# Mitochondrial ribosome-recycling factor and a two-helix minibinder

The target is the mitochondrial ribosome-recycling factor from Amniota.

Target sequence: LDPIIFLLGSLDHITVVTADGKLALNQIGQISMKSPQLILVNMASFPECTAAAIKAIRESGMNLNPEVEGTLIRVPIPKVTREHREMLVKLAKQNTNKAKESLRKVRTSAMNKLKKSKDKASEDTIRLIEKQISQMADDTVAELDRHLAVKTKELLG

Starting binder sequence: MSIKEKIEKAYNKIKKVKDAILDVLDKMIVPGMNPDNQEKLDEELAELLADYEEALIEYVELLIEFFEED

Computed backbone of the complex, before any changes:
């Protein structure tokens, strides 16, 4: 997905604190993409909320520096730097490792279920099912590792 | 529904949930991710991993039942 398209959706739901309460940014302004590096928020319908909208965009945690031009808010989108891409790789690795750790626990849970059922099946059947569980877990982990490798290459080139 | 059909359904659910896990991991790699979106994706991933566990355990139970009928 294009990062600017995702950012555009995230801007829609920024909470703006106005004198009349909390409103979503897209309820008081028209959000559009002028270019891959520029988003516009038109506040002509609620010009009195322009300062609150700018504050909310600045405080959103997305590292944005909005600029006002009358009732038009210009939101420059910085290029994704090498440092930013390296941080994304670290996040991808962290999230993948969390999923793998959870899958190890799931594998153990399935093996424990099978162990509790040993009196319901022949020894050969139990071993067959154990092999199936192990193969499914190994295949899933391999897919997670492959996904991480592909994404790392996409981000770092 | 026959036991064979139930096994097939459980297996397919495991594969479907696995694909959903991969999709969520891909969504988590976005420049400028805000804390609310990150938390939402973290919760979705946790739910999918729980769904995977449930489906795998059901699959195991069905396999035990199937092989001992023969």
């Amino acid at each position: 997905l294009d990062p600017i398209i995702f950012l555009l959706g995230s801007l829609d739901h920024i909470t703006v604190v106005t004198a009349d309460g909390k409103l979503a940014l897209n309820q008081i302004g028209q959000i559009s993409m002028k270019s891959p590096q520029l988003i516009l928020v038109n506040m002509a319908s609620f010009p009195e909320c322009t300062a609150a909208a700018i504050k909310a965009i600045r405080e959103s945690g997305m590292n944005l520096n909005p600029e006002v031009e009358g009732t038009l808010i210009r939101v420059p989108i910085p290029k994704v730097t090498r440092e930013h891409r390296e941080m994304l790789v670290k996040l991808a690795k962290q999230n993948t490792n969390k999923a793998k750790e959870s899958l190890r626990k799931v594998r153990t849970s399935a093996m424990n279920k099978l162990k509790k059922s040993k009196d319901k099946a022949s020894e050969d059947t139990i071993r067959l099912i154990e092999k199936q569980i192990s193969q499914m877990a190994d295949d899933t982990v391999a897919e997670l590792d492959r996904h991480l490798a592909v994404k790392t290459k996409e981000l770092l080139g | 529904m026959s036991i064979k059909e139930k096994i097939e359904k459980a297996y397919n659910k495991i594969k479907k949930v696995k694909d959903a896990i991969l999709d969520v991991l891909d969504k988590m790699i976005v420049p400028g991710m805000n804390p609310d979106n990150q938390e939402k994706l973290d919760e979705e991933l946790a739910e999918l991993l729980a769904d995977y566990e449930e489906a795998l355990i059901e699959y195991v139970e069905l396999l035990i039942e199937f092989f001992e009928e023969d």

Every structure and every verdict on binding below is a computer prediction; nothing here comes from a laboratory measurement.

## Across both helices

What happens to the baseline, the best design so far and here the starting one, when three leucine or isoleucine side chains change together? The substitutions are leucine 25 to proline in helix 1, and isoleucine 57 to methionine and leucine 63 to histidine in helix 2. Leu25 rests on the target's Asn95, Ile57 on its Lys113 and Leu63 on its Ile129.

The variant is predicted to destabilize the complex by a large margin, so the baseline stands. Pro25 only grazes the target's Ala92 and Thr96, while Met57 reaches Ser109, Ala110 and Lys113, and His63 stays on Ile129. Proline fits poorly inside a helix, which may contribute, but the three changes are not separated.

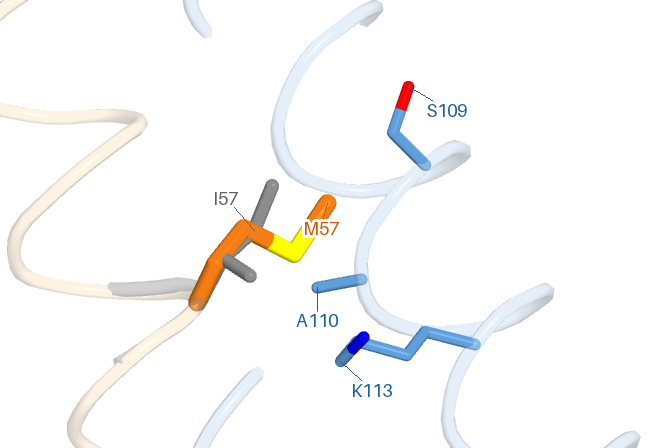
Close-up of isoleucine 57 to methionine, with the old side chain gray, the new one orange and the target's Ser109, Ala110 and Lys113 blue. Each close-up shows one of several predicted models, with close polar atoms joined by dashes; only those that persist from model to model count as bonds in the text.

Can the same two helices take a change of shape, a change of charge and an added ring? Methionine 28 to isoleucine sits near the end of helix 1, against the target's Asn95. In helix 2, glutamate 53 to arginine replaces a side chain that touches Val106 and hydrogen-bonds to Ser109, and isoleucine 64 to phenylalanine replaces one lying against Leu114, Ser117 and Lys120.

The predicted effect is neutral, and the baseline is kept. Ile28 still meets Asn95, and Arg53 keeps both of its predecessor's contacts. Phe64 gives up Leu114 but gains Ala121 and Ile129, a trade that may roughly balance.

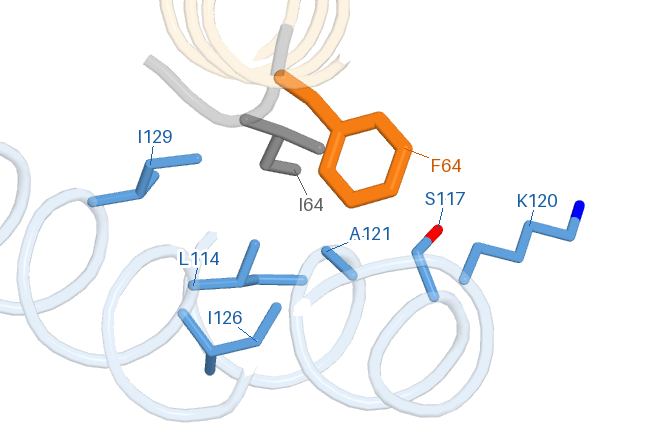
Close-up of isoleucine 64 to phenylalanine, near the target's Leu114, Ser117, Lys120, Ala121, Ile126 and Ile129.

## The loop and the outer face of helix 2

How much do the loop and a salt bridge matter? This variant combines proline 31 to valine and asparagine 34 to arginine, both in the loop, with glutamate 61 to methionine in helix 2. Pro31 touches the target's Val80 and Leu88, Asn34 has no lasting contact, and Glu61 forms a salt bridge with Lys113.

It ranks level with the baseline, which does not change. Val31 has only a glancing contact with the target's Ser10, but Arg34 lies on Ser60 and Gly61 and hydrogen-bonds to the backbone of Ser60. Met61 still covers Lys113 without the charge pairing. The new loop contacts may offset the lost ones.

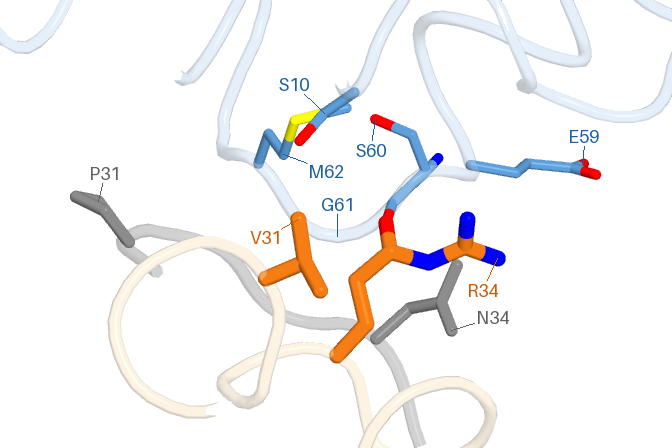
Close-up of proline 31 to valine and asparagine 34 to arginine, near the target's Ser10, Glu59, Ser60, Gly61 and Met62.

Does a negative charge near the end of helix 2 earn its place? The substitution is glutamate 68 to serine, and Glu68 makes only slight contact with the target's Lys120.

The calculation favors neither version, so Glu68 remains. Ser68 has the same slight contact with Lys120, and with so little touching before or after, there is probably little to gain or lose.

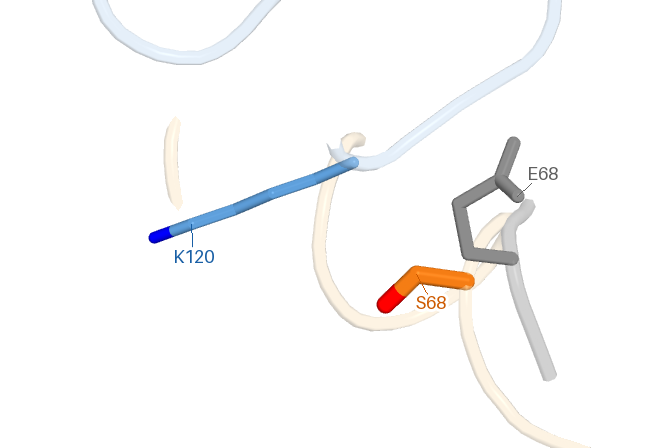
Close-up of glutamate 68 to serine, near the target's Lys120.

Would a large aromatic side chain do more against a lysine than an aliphatic one? Isoleucine 57 to tyrosine tests this in helix 2, where Ile57 lies on the target's Lys113.

The predicted effect is again close to nil, and Ile57 stays in the baseline. Tyr57 spreads over Ser109, Ala110 and Lys113, but its neighbor Glu53 loses a hydrogen bond to Ser109. Larger reach at one position may simply be paid for at the next.

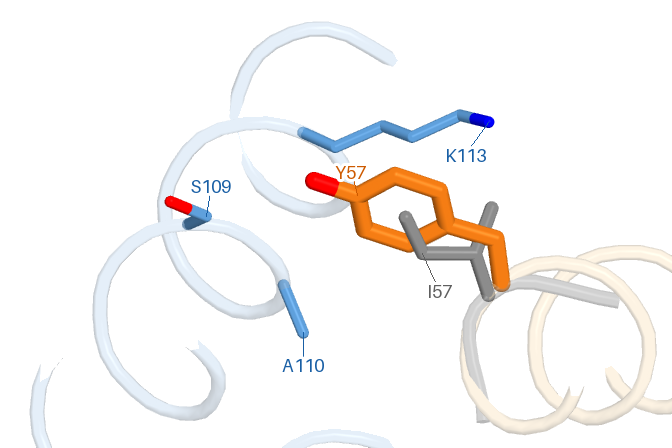
Close-up of isoleucine 57 to tyrosine, near the target's Ser109, Ala110 and Lys113.

## From the loop into helix 1

What if a greasy loop residue becomes acidic beside a lysine? Isoleucine 29 to glutamate replaces a side chain that touches the target's Ala92 and Lys151.

The variant is predicted to bind about as well as the baseline, which carries on unaltered. Glu29 keeps both neighbors, and its backbone hydrogen-bonds to Lys151. A negative charge suits Lys151, but the binder's Asp26 now sits close to the target's Glu154, a like charge that may cancel the benefit.

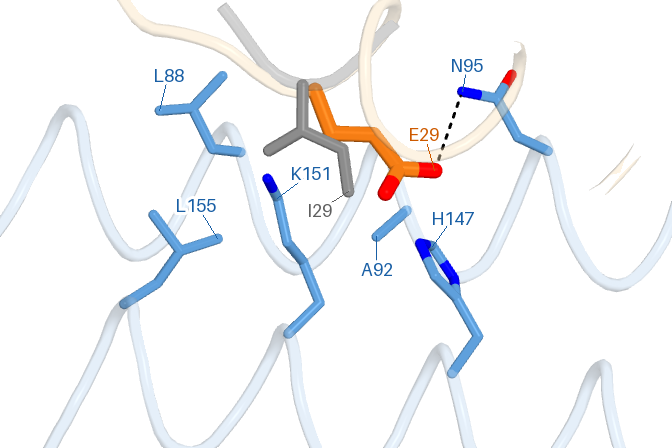
Close-up of isoleucine 29 to glutamate, near the target's Leu88, Ala92, Asn95, His147, Lys151 and Leu155.

Are two positively charged side chains interchangeable opposite a glutamate? Lysine 18 to arginine sits in helix 1, where Lys18 touches the target's Thr140 and Glu143 and forms a salt bridge with Glu143.

This one is predicted to stabilize the complex, and Arg18 enters the baseline. It still lies on Thr140 and Glu143, although the salt bridge is no longer seen. The binder's Asp19, also acidic, is no longer close to Glu143, and easing that repulsion may help. The contacts do not fully explain the gain.

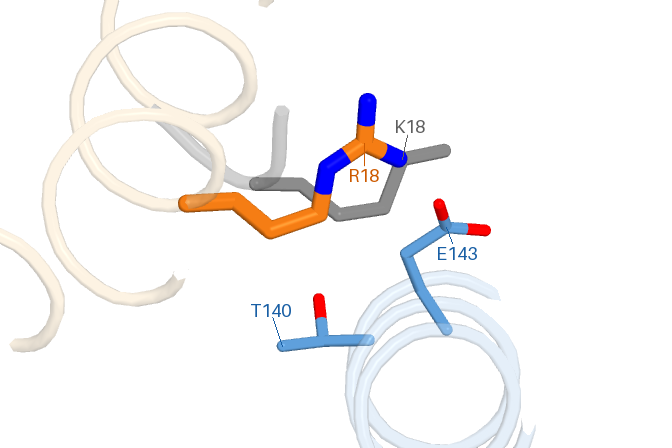
Close-up of lysine 18 to arginine, near the target's Thr140 and Glu143.

## Where helix 1 and the end of helix 2 grip the target

What do three modest reshapings do together? Leucine 22 to isoleucine is in helix 1, against the target's Glu143, Leu144 and His147. Tyrosine 59 to tryptophan and phenylalanine 67 to tyrosine are in helix 2, with Tyr59 on Met136 and Phe67 on Thr125, Leu128 and Ile129.

The variant ranks higher than the baseline, so Ile22, Trp59 and Tyr67 all join Arg18 in it. Ile22 keeps its three neighbors, and Trp59 touches Gln132 as well as Met136. Tyr67 keeps the old contacts and adds a hydrogen bond to Gln132. An aromatic ring with a polar group plausibly suits that mixed surface, though no single substitution can claim the gain.

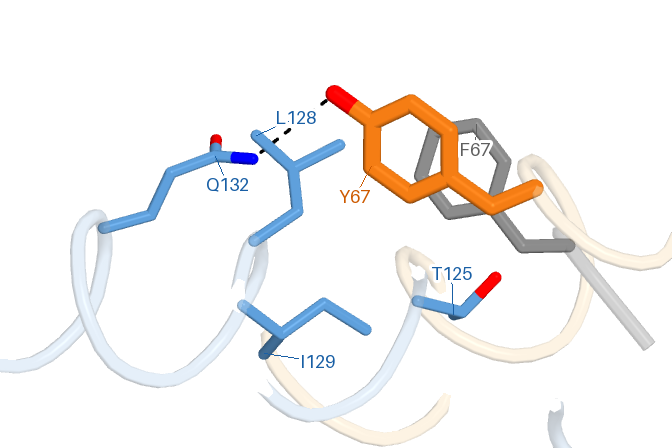
Close-up of phenylalanine 67 to tyrosine, near the target's Thr125, Leu128, Ile129 and Gln132.

Can the same region do with a smaller side chain, one fewer charge and one more ring? Isoleucine 22 to valine and aspartate 26 to methionine fall in helix 1, and leucine 63 to tyrosine in helix 2. Ile22 covers Glu143, Leu144 and His147; Asp26 hydrogen-bonds to His147 and forms a salt bridge with Lys151; Leu63 lies on Ile129.

The calculation disfavors this variant, and the baseline keeps its residues. Val22 holds only His147, Met26 touches His147 and Lys151 without polar bonds, and Tyr63 remains on Ile129. Losing a negative charge beside Lys151 is a likely cost, but the three effects cannot be told apart.

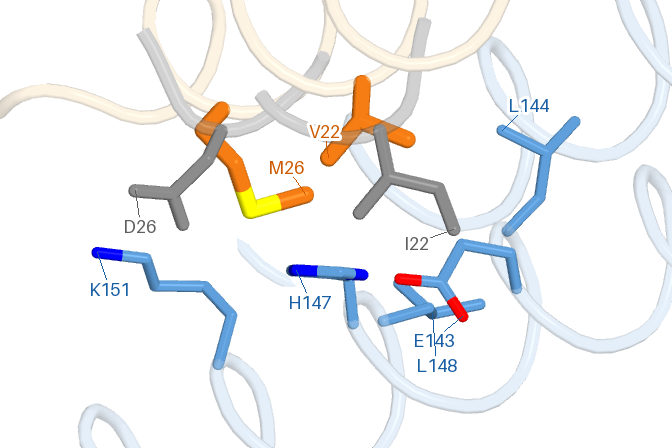
Close-up of isoleucine 22 to valine and aspartate 26 to methionine, near the target's Glu143, Leu144, His147, Leu148 and Lys151.

What about three changes of charge or polarity? Methionine 28 to lysine ends helix 1, methionine 33 to glutamate is in the loop, and glutamate 68 to asparagine is near the end of helix 2. Met28 touches Asn95 and Met33 nothing lasting. Glu68, now better engaged, lies on Ala121 and Thr125 and hydrogen-bonds to Thr125 and to the backbone of Ser122.

The score barely moves, and the baseline survives intact. Lys28 stays on Asn95, Glu33 skims Gly61 and Leu91, and Asn68 touches Ala121 and hydrogen-bonds to the backbone of Lys120. Asn68 is still polar, which may be enough there.

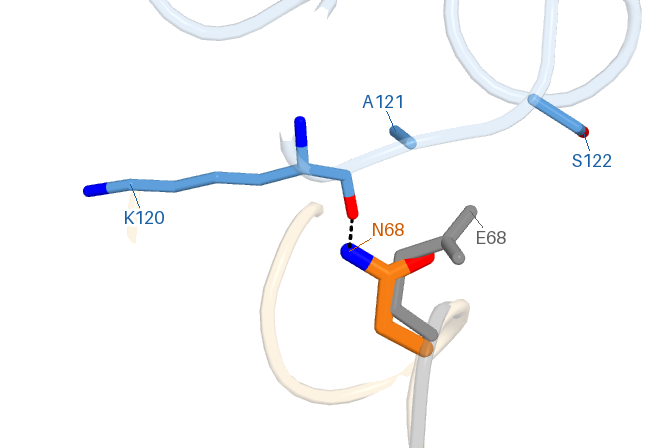
Close-up of glutamate 68 to asparagine, near the target's Lys120, Ala121 and Ser122.

## The loop and the middle of helix 2

How closely must aliphatic side chains fit? Isoleucine 29 to valine is in the loop, against Ala92 and Lys151. Leucine 49 to isoleucine and valine 60 to alanine are in helix 2, against Ser102 and Leu103, and against Leu114 and Ile133.

The variant is predicted to do neither better nor worse, and nothing is carried forward. Val29 adds Leu88 to its contacts, Ile49 keeps both of its own, and Ala60 holds only Ile133. All three replacements remain nonpolar, which may be why they are tolerated.

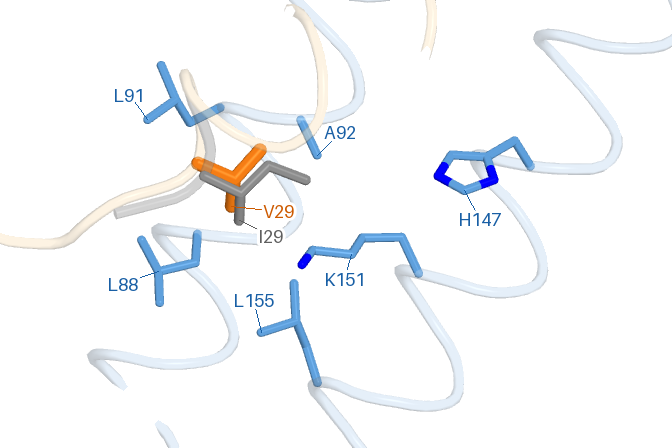
Close-up of isoleucine 29 to valine, near the target's Leu88, Leu91, Ala92, His147, Lys151 and Leu155.

And if valine 60 to alanine stands alone? Val60 touches the target's Leu114 and Ile133.

The result is once more a tie, leaving Val60 in place. Ala60 keeps both contacts. Nearby, the salt bridge to Lys113 passes from the binder's Glu61 to its Glu53, as it also does in the previous variant. One acid replacing another may help keep the balance.

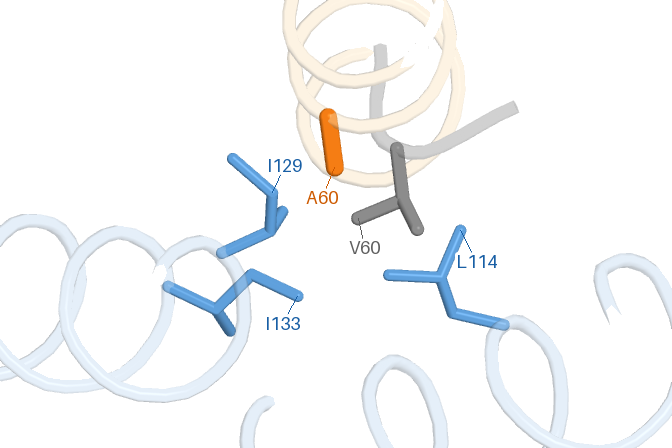
Close-up of valine 60 to alanine, near the target's Leu114, Ile129 and Ile133.

## The loop, the helix ends and the Val106 contact

Does an aromatic ring find a place in the loop? Proline 31 to phenylalanine replaces a residue that, in the current baseline, makes only faint contact with the target's His84 and Leu88.

No meaningful change is predicted, and Pro31 remains. Phe31 meets the target only lightly, at Gly9, so its added size seems to find little surface to cover.

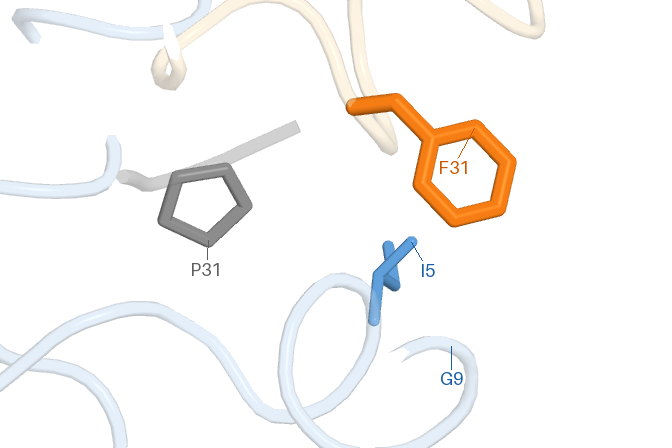
Close-up of proline 31 to phenylalanine, near the target's Ile5 and Gly9.

What can a residue far from the target do? Isoleucine 3 to threonine lies near the start of helix 1, where Ile3 has no lasting contact.

The two versions rank alike, and the baseline is unchanged. Thr3 has no lasting contact either, so a polar side chain probably has nothing here to help or harm.

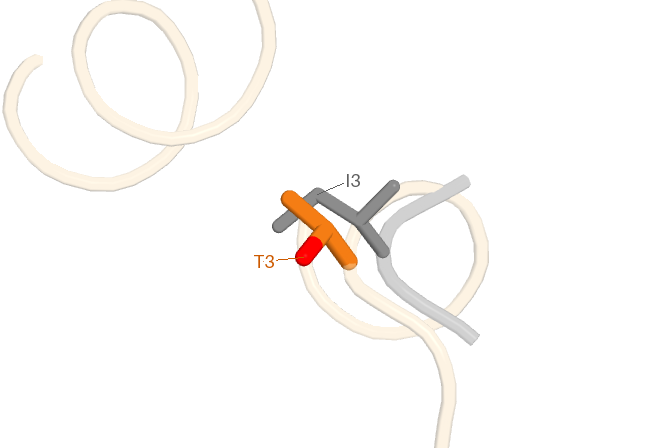
Close-up of isoleucine 3 to threonine, with no target residue close enough to be drawn.

Does methionine 28 to lysine behave differently by itself? Met28, at the end of helix 1, touches the target's Asn95.

Its predicted effect is negligible, and Met28 is retained. Lys28 still touches Asn95, a polar neighbor that can plausibly accept either side chain.

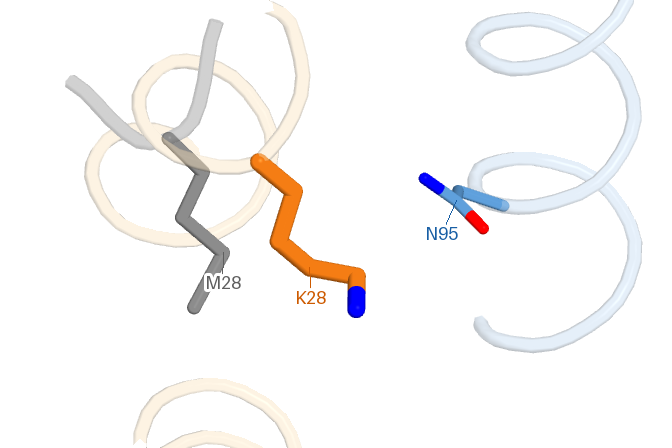
Close-up of methionine 28 to lysine, near the target's Asn95.

Finally, can a ring replace an acid in the middle of helix 2? Glutamate 53 to tyrosine removes a side chain that touches Val106 and hydrogen-bonds to Ser109.

The calculation sees no real difference, so Glu53 stays. Tyr53 touches both residues but lacks the hydrogen bond, and its larger surface may make up for that.

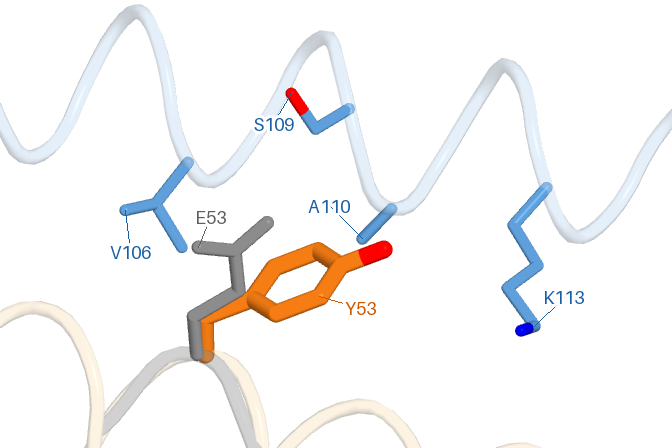
Close-up of glutamate 53 to tyrosine, near the target's Val106, Ser109, Ala110 and Lys113.

The best design overall is therefore the baseline with Arg18, Ile22, Trp59 and Tyr67.

Final binder sequence: MSIKEKIEKAYNKIKKVRDAIIDVLDKMIVPGMNPDNQEKLDEELAELLADYEEALIEWVELLIEFYEED

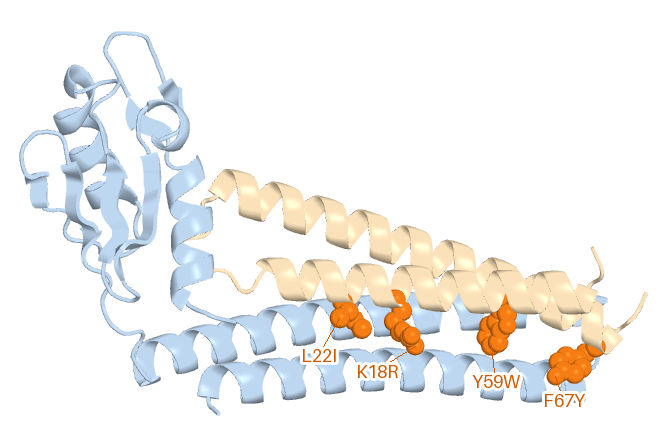
The whole final complex, with the target pale blue, the binder pale orange and the side chains that differ from the start shown as orange spheres.

## What this target wants from a binder

The predictions favor a positive side chain at position 18, facing the target's Glu143, with arginine ahead of lysine; this is the one gain tied to a single substitution. They also favor isoleucine 22, tryptophan 59 and tyrosine 67 as a set, covering the surface from His147 through Met136 and Gln132 to Thr125, though their separate shares are unknown.

Keeping an acid at position 26, near His147 and Lys151, and leucine at 63, on Ile129, looks prudent. Both were replaced only within losing groups, so the evidence is suggestive. The same caution applies to proline at position 25, inside helix 1.

Elsewhere the predictions are forgiving. Position 57 accepts tyrosine, 60 accepts alanine, 53 accepts arginine or tyrosine, and 28 accepts isoleucine or lysine. Loop positions 29 and 31 also tolerate varied side chains. A new contact at such places is not, by itself, a reason to expect tighter binding.